# Refining a minibinder against a Sesamum B3 domain-containing protein

Our target was a B3 domain-containing protein from Sesamum, possibly just one domain of it.

Target sequence: MTTFPNRIFAVLASIFLPVAEDCWKMKKVLTLSDVDGSSKLLLAKVLVQKHILPHVMCNPEEGEGVEINVWDVDTASEHMLVLKFWTSSKCFVFVKNWANDFVRRDLEEKDQIGLRWDDENSCLEFTLLKKKRT

Starting minibinder: GRLERARFMDRFRAALLPLAADFLRVLGQGGRASARHFASLKESLRRIRDRYARQADDETRPQVERQARLLSGLFDDGADYFARQ

Computed backbone of the complex, before any changes:
Amino acid sequence: MTTFPNRIFAVLASIFLPVAEDCWKMKKVLTLSDVDGSSKLLLAKVLVQKHILPHVMCNPEEGEGVEINVWDVDTASEHMLVLKFWTSSKCFVFVKNWANDFVRRDLEEKDQIGLRWDDENSCLEFTLLKKKRT
Amino acid sequence: GRLERARFMDRFRAALLPLAADFLRVLGQGGRASARHFASLKESLRRIRDRYARQADDETRPQVERQARLLSGLFDDGADYFARQ
Repeated sequence: MTTFPNRIFAVLASIFLPVAEDCWKMKKVLTLSDVDGSSKLLLAKVLVQKHILPHVMCNPEEGEGVEINVWDVDTASEHMLVLKFWTSSKCFVFVKNWANDFVRRDLEEKDQIGLRWDDENSCLEFTLLKKKRT
Repeated sequence: GRLERARFMDRFRAALLPLAADFLRVLGQGGRASARHFASLKESLRRIRDRYARQADDETRPQVERQARLLSGLFDDGADYFARQ
């Protein structure tokens, strides 16, 4: 439920703030390994540390991973991924439902995705920014 | 190309900005807002939407229509808010 003041801000921000700022702070051009059925999405350490870790209660570097709720803006659907840190490659990875929930929707190598944190709903948002041109 | 479409959308948003500013000014005046004022904002928005939709290419026109629809809905919400005060 959205109060009238919150709706004012949401509508005006959606029209005017994209001109002022790029709201998809994390972007990735998918690699073959992101879409090969292994159900993992690799993310650069710096981007995760900057845009995701400040919002979670646990440090995934110290355990089995952290559950992150993900809203798929394109399909209006909720998902849950597990954010882990792989010490050998020093990168963060989303695992578990990545293949079942995202790759199965026709994601391909060289597609560009966008991620951003949604403070109001305490979740990560996902969108397909650009399909590969063929 | 893409620069031209971005510049087009910048001009469209610049044309919308005065209407958004007037909307916020009317809200700040409190209970003096009237249905006539919000109707006037919607008419101005319609004229801007029509002008820019005619000029937009096929890739850009849906964005013009979507943003105009969002702002028009906000003006309707404003009118409803004051009608219930």

Every structure here was computed, and every effect on binding was judged from those models rather than measured.

## Trial 1: L27G/L71N/L74K

Let's begin with three binder leucines. Leu27 touched the target's Phe4 and Ile8, Leu71 its Ile15, and Leu74 its Ile8, Val11 and Leu12. What these substitutions did to predicted binding was weaken it, so the starting design stayed. The variant could not be placed reliably. Plausibly, glycine and two polar side chains made poor partners for a hydrophobic helix face.

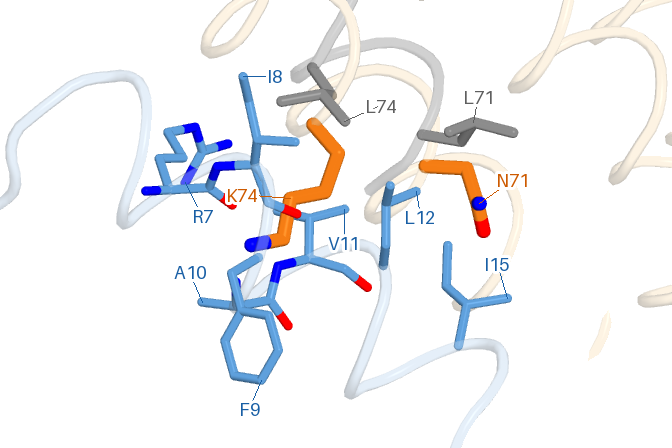
L74K and L71N on the earlier pose near target Ile8, Val11, Leu12 and Ile15, with old side chains gray, new ones orange and target residues blue. Dashes in these pictures mark polar contacts in a single prediction; the text goes by what most predictions agree on, which may be fewer bonds.

## Trial 2: L27G/L71R/Y81K

Here binder Tyr81, which lay against target Phe4, changed along with the leucines covering target Phe4, Ile8 and Ile15. Note the result: predicted affinity fell, and the set was dropped. No dependable arrangement emerged, perhaps because charged groups are costly to bury against nonpolar side chains.

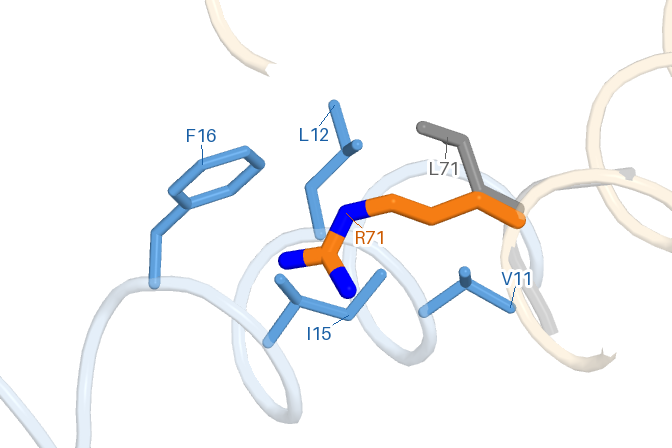
L71R on the earlier pose, near target Leu12, Ile15 and Phe16.

## Trial 3: L70D/L71F/Y81F

Binder Leu70 only grazed the target's Val11, Ser14 and Ile15, while Leu71 met its Ile15 and Tyr81 its Phe4. Versus the best design so far, still the original, this variant was predicted to bind worse. Its position was uncertain, so we cannot tell whether the new charge or either phenylalanine was responsible.

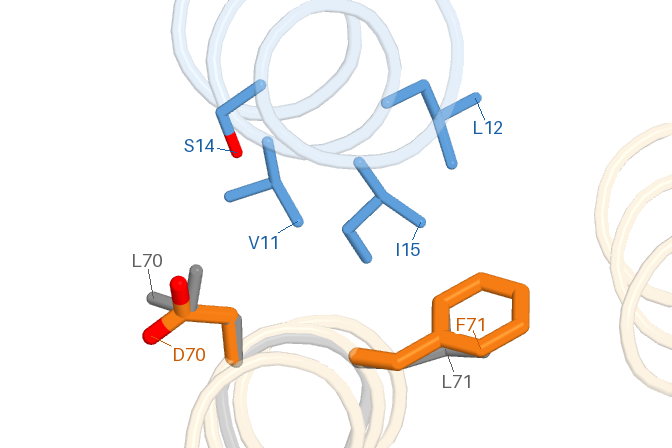
L71F and L70D on the earlier pose, near target Val11, Ser14 and Ile15.

## Trial 4: E59D/P62W

Neither Glu59 nor Pro62, early in the binder's third helix, had a lasting target contact. The pair was evaluated for its effect on binding, and the computed call was favorable. Both substitutions were carried forward.

Trp62 now rested against target Leu128 and Lys131, and Asp59 brushed target Lys130. The binder also shifted, bringing its Arg66 onto target Asp74 and its Leu70 onto target Ile15 and Asp74. The broad indole ring may have supplied a second foothold, although neither substitution was tested alone.

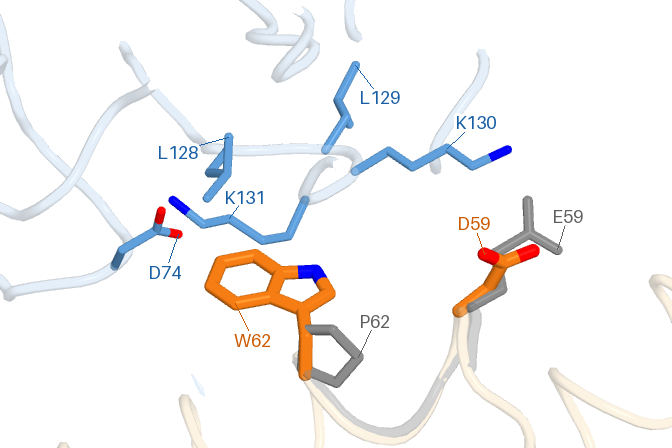
P62W and E59D near target Leu128, Lys130 and Lys131, with the old binder laid onto the new pose.

## Trial 5: F23Q/L74M

Binder Phe23 and Leu74 shared target Ile8, and Leu74 also reached target Val11 and Leu12. What this pair did was weaken predicted binding severely, and it was discarded. The model offered no trustworthy placement. A polar amide and a more flexible methionine may have loosened the hydrophobic cluster.

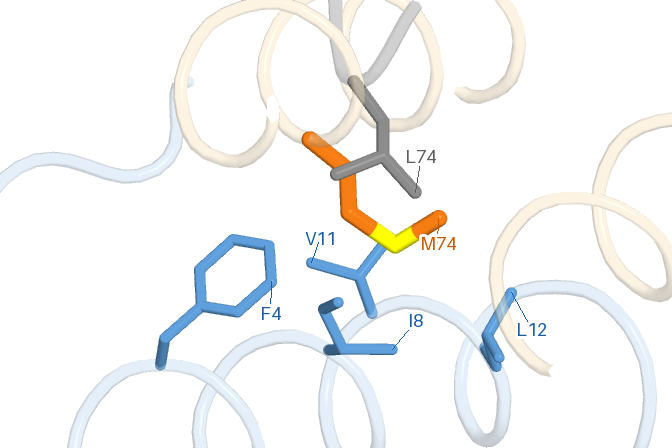
L74M with target Phe4, Ile8, Val11 and Leu12.

## Trial 6: F23M/R61M

Binder Phe23, the partner of target Ile8, now changed alongside Arg61, which had no regular partner. Note that expected affinity dropped, so neither change stayed. The binding geometry was unresolved. Methionine is still hydrophobic, so the ring's shape may matter at position 23, but the second substitution clouds that inference.

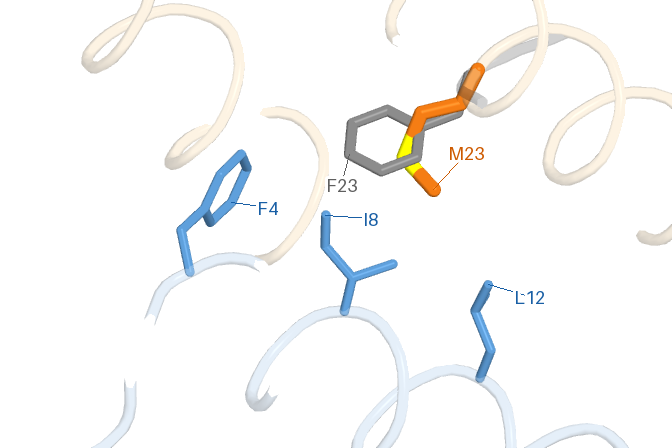
F23M on the earlier pose, near target Phe4, Ile8 and Leu12.

## Trial 7: L27F/Q67E/L70N

At this stage binder Leu27 touched the target's Phe4, Gln67 its Ile15, and Leu70 its Ile15, Asp74 and Thr75. Versus the best design so far, the variant bound worse in the model and was set aside.

Phe27 reached target Phe4 and Ile8, and Glu67 stayed on target Ile15. Asn70 traded the leucine's packing for a hydrogen bond to the backbone of target Asp74. That may have been a poor exchange, since an amide must give up water to make such a bond.

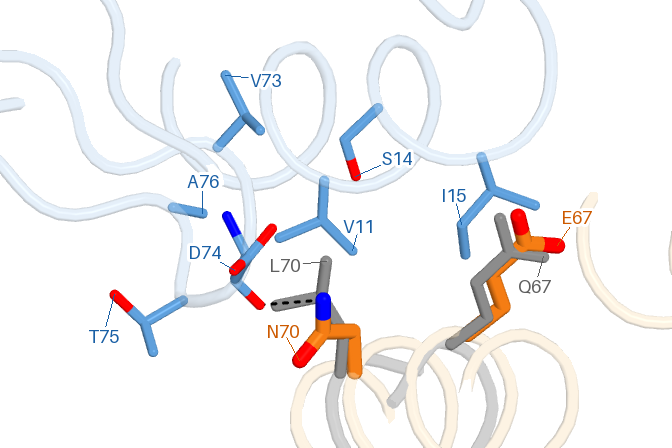
L70N and Q67E with target Ile15, Asp74 and Thr75.

## Trial 8: A20L/W62S

Binder Ala20 sat against target Phe16, and Trp62 against target Leu128 and Lys131. On evaluation, the computed call was strongly unfavorable, and the pair was rejected. Without a reliable complex we can only speculate: leucine may have crowded a tight spot, while serine offered little of tryptophan's surface.

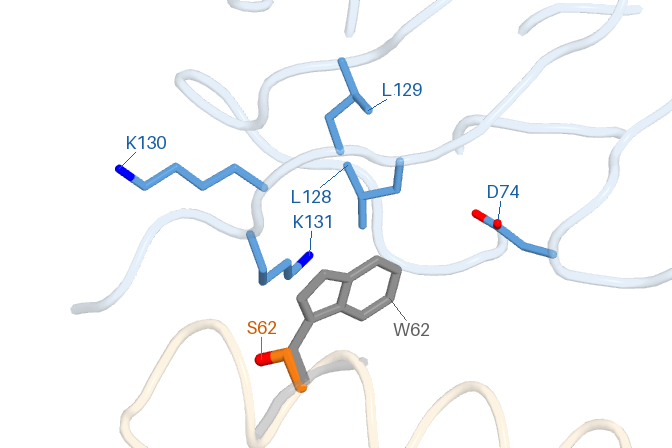
W62S on the earlier pose, near target Leu128 and Lys131.

## Trial 9: R13Y/L17F/L27I

In the binder's first helix, Arg13 hydrogen-bonded to the backbone of target Ile15. Both it and binder Leu17 touched target Phe16, while Leu27 met target Phe4. The predicted effect was much weaker binding, so nothing was kept. No clear docking emerged; possibly two new rings could not fit around target Phe16.

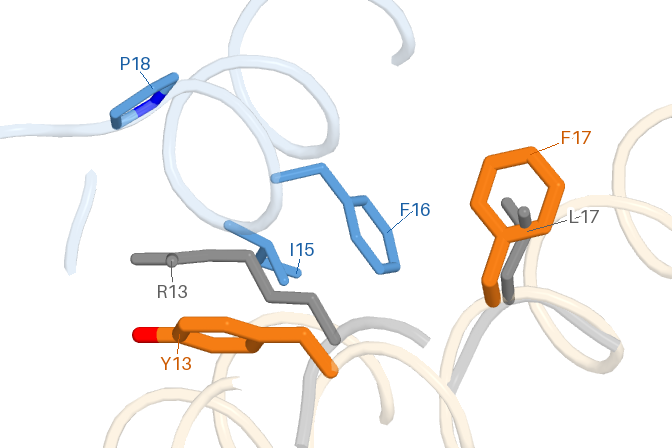
R13Y and L17F with target Ile15, Phe16 and Pro18.

## Trial 10: D58E/W62A

Binder Asp58 had no consistent contact, whereas Trp62 leaned on target Leu128 and Lys131. Note the prediction: lower affinity, which ruled the pair out. The binder's placement became uncertain. As in trial 8, losing the indole was a reasonable suspect, though again it was not the only change.

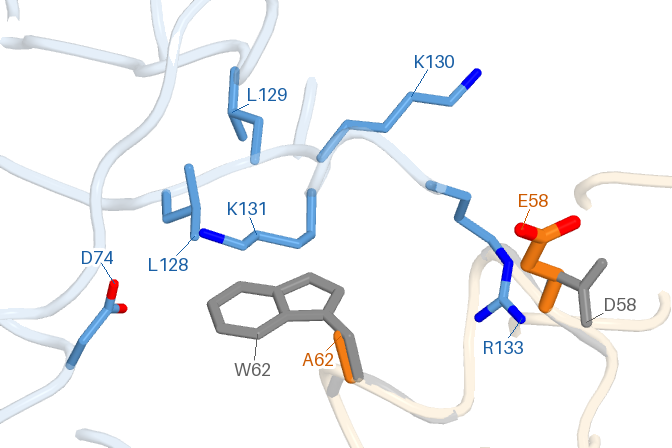
W62A and D58E on the earlier pose, near target Leu128, Lys131 and Arg133.

## Trial 11: W62F/L74Y

This time binder Trp62, on target Leu128 and Lys131, became a smaller aromatic, and Leu74, among target Ile8, Val11 and Leu12, became tyrosine. Against the best design so far, the variant was predicted to bind far worse and was dropped. It found no convincing position. Tyrosine may have been too bulky, or phenylalanine too small.

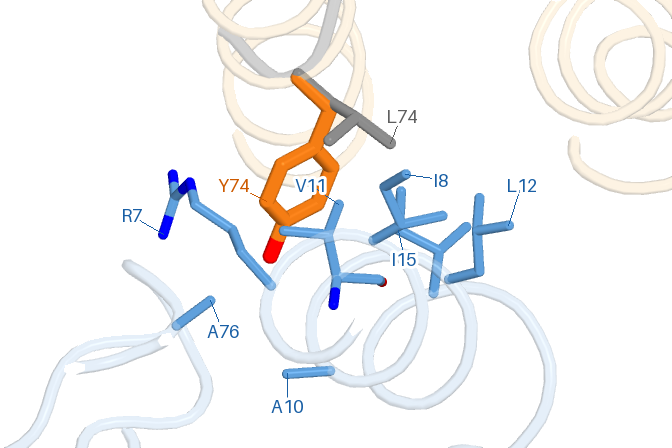
L74Y on the earlier pose, near target Ile8, Val11 and Leu12.

## Trial 12: L27F/R61K

Binder Leu27 contacted target Phe4, and Arg61 held nothing steadily. The pair was evaluated, and the computed call was about neutral, so the design from trial 4 remained.

Phe27 added target Ile8, while Lys61 stayed unengaged. Binder Arg66 gained a hydrogen bond to the backbone of target Leu128, but binder Leu70 lost target Asp74. The site around position 27 apparently had room for a ring.

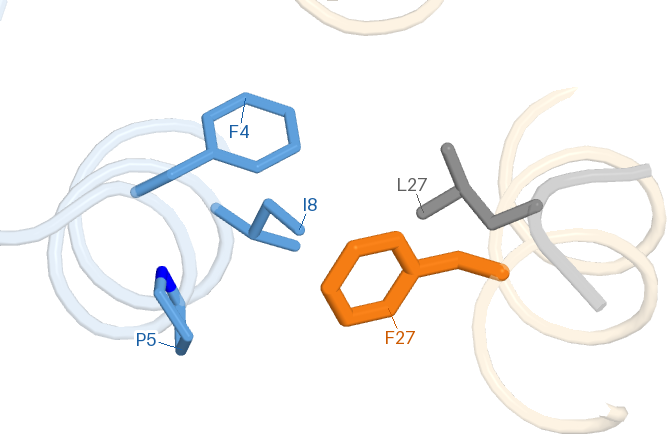
L27F with target Phe4, Pro5 and Ile8.

## Trial 13: G1S/E4R/Q67N

Binder Gly1 and Glu4 made no persistent target contacts, and Gln67 lay against target Ile15. Note the size of this effect: predicted affinity improved greatly, and all three substitutions were carried forward.

Ser1 and Arg4 still had no steady partners, and Asn67 still touched target Ile15. The gains came elsewhere. Binder Arg66 formed hydrogen bonds to target Ser14 and the backbone of target Val73, and Trp62 reached target Asp74. Perhaps the shorter side chain at 67 let its neighbor settle in, but the contacts do not establish which substitution mattered.

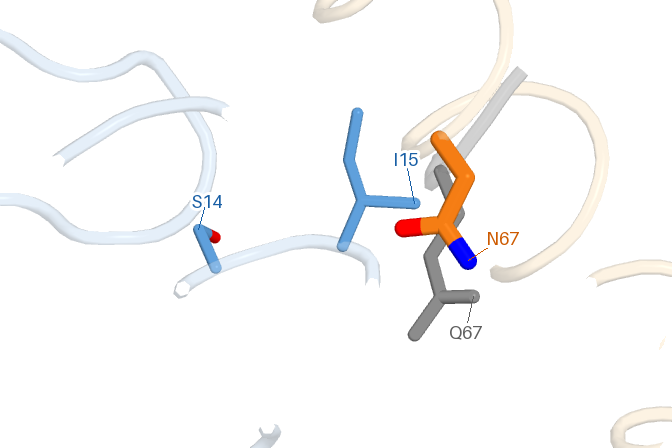
Q67N with target Ser14 and Ile15.

## Trial 14: R2E/L27F

In the updated binder, Arg2 formed a salt bridge with target Glu21, and Leu27 touched target Phe4. What the pair did to modelled binding was weaken it, so it was not adopted.

Glu2 had no stable partner, Phe27 added target Ile8, and binder Trp62 lost target Asp74. Since L27F appeared tolerated in trial 12, the likelier cause was the charge reversal, which removed an attraction to the target's carboxylate.

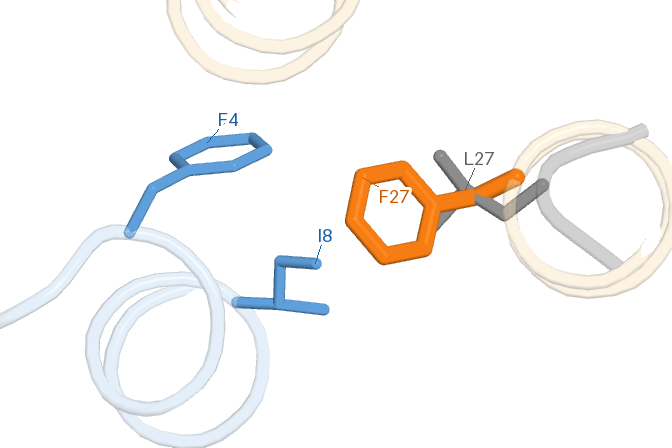
L27F with target Phe4 and Ile8.

## Trial 15: L17F/L71V/Y81V

Binder Leu17, Leu71 and Tyr81 covered target Phe16, Ile15 and Phe4, respectively. Versus the best design so far, this variant was expected to bind worse, and it went no further.

Phe17 and Val81 kept those partners, but Val71 scarcely reached target Ile15. Binder Leu70 lost that residue, and Arg66 lost a hydrogen bond to target Ser14. The valines, short and less suited to helices, may have loosened the third helix's fit.

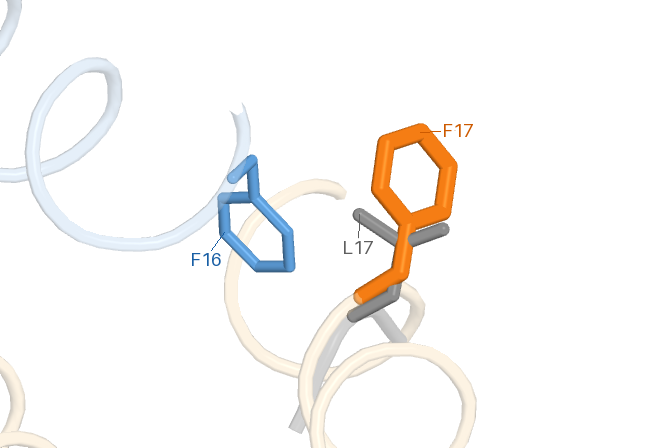
L17F with target Phe16.

## Trial 16: R66Y/L71M

Binder Arg66 hydrogen-bonded to target Ser14 and Val73, and lay against target Asp74 in a salt bridge. Leu71 touched target Ile15. The computed call on binding was strongly unfavorable, and both old residues stayed.

Tyr66 still touched target Asp74 and hydrogen-bonded to target Arg105. Met71 spanned target Ile15 and Phe16, and binder Asp58 paired with target Arg133. These additions probably could not replace arginine's network, since tyrosine lacks both its charge and its multiple hydrogen-bond donors.

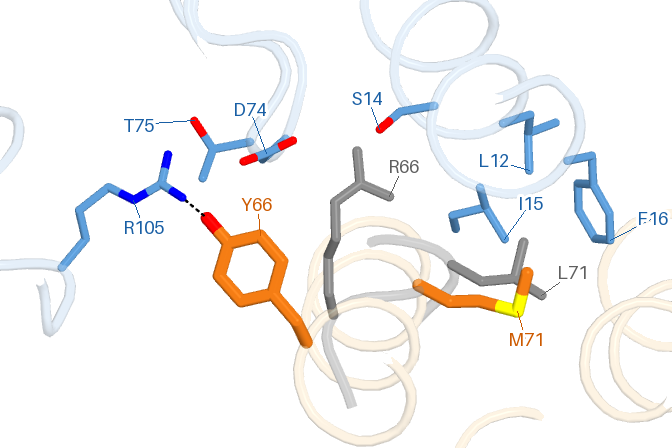
R66Y and L71M with target Ser14, Ile15, Phe16, Asp74 and Arg105.

## Trial 17: L27F/A53L/G78A

Binder Leu27 rested on target Phe4, Gly78 just skimmed it, and Ala53 had no regular contact. What these substitutions did to predicted binding was leave it about as it was, so they were not retained.

Phe27 covered target Phe4, Pro5 and Ile8, Ala78 met target Phe4, and Leu53 found no steady partner. This end of the interface may already have had enough hydrophobic cover.

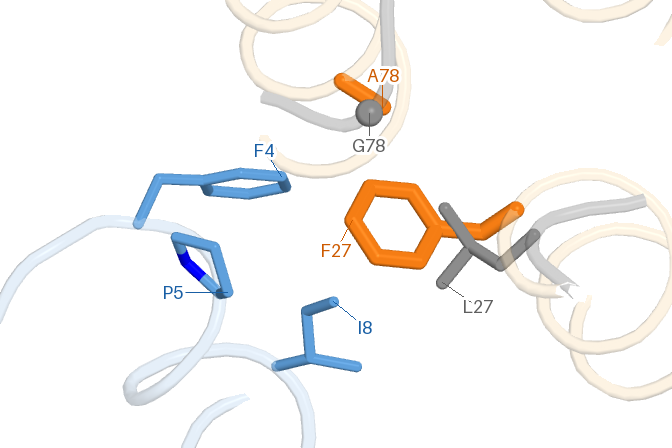
L27F and G78A with target Phe4, Pro5 and Ile8.

## Trial 18: R13E/L16K/D77L

Binder Arg13 hydrogen-bonded to the target's Ile15 backbone and touched its Phe16 and Pro18. Leu16 also met target Phe16, while Asp77 touched target Phe4 and paired with target Arg7. Note the outcome: predicted affinity fell steeply, and the set was rejected.

Glu13 hydrogen-bonded to the backbone of target Leu17, and Lys16 to that of target Ile15. Leu77 kept target Phe4 but lost the salt bridge. Binder Leu24, Trp62 and Arg66 also lost contacts with target Leu12, Asp74 and Val73, respectively. Despite new hydrogen bonds elsewhere, the altered charges may have disturbed the whole fit.

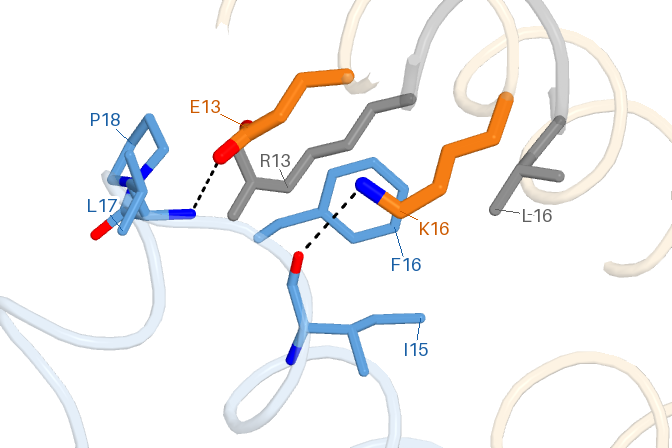
R13E and L16K with target Ile15, Phe16, Leu17 and Pro18.

## What this target wants from a binder

The best design overall came from trial 13. It carried G1S/E4R/E59D/P62W/Q67N and was predicted, with a confidently modelled interface, to bind far better than the start.

Final sequence: SRLRRARFMDRFRAALLPLAADFLRVLGQGGRASARHFASLKESLRRIRDRYARQADDDTRWQVERNARLLSGLFDDGADYFARQ

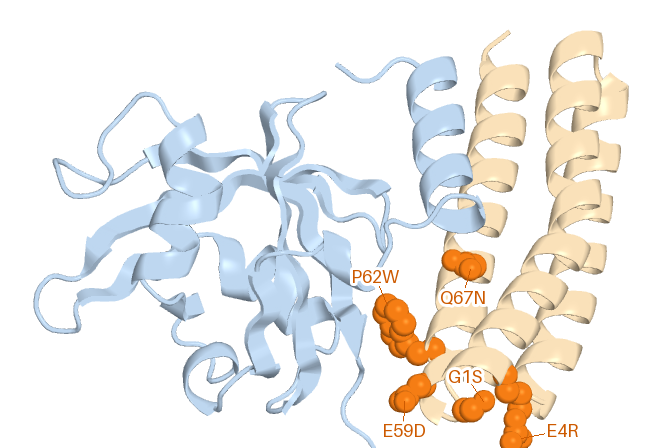
The whole final complex, with the target pale blue, the binder pale orange and side chains that differ from the start as orange spheres.

So what should we take away? The predictions favor hydrophobic cover for the target's Phe4, Ile8, Val11, Leu12, Ile15 and Phe16. The binder supplied it with leucines at 16, 17, 24, 27, 70, 71 and 74, a small Ala20, and aromatic Phe23 and Tyr81. Phenylalanine at 27 seemed tolerable but brought no evident gain.

They also favor a second foothold, with binder Trp62 against target Asp74 and Leu128, and binder Arg66 linking target Ser14, Val73 and Asp74, next to a compact Asn67. Around the edges, they favor keeping binder Arg2 opposite target Glu21, Asp77 opposite target Arg7, and Arg13 on the backbone of target Ile15.

Because substitutions always came in groups, these assignments remain inferences. Still, the predictions argue against putting polar groups in the hydrophobic patch, enlarging binder positions 20 or 74, shrinking Trp62, or giving up salt bridges for extra contacts elsewhere.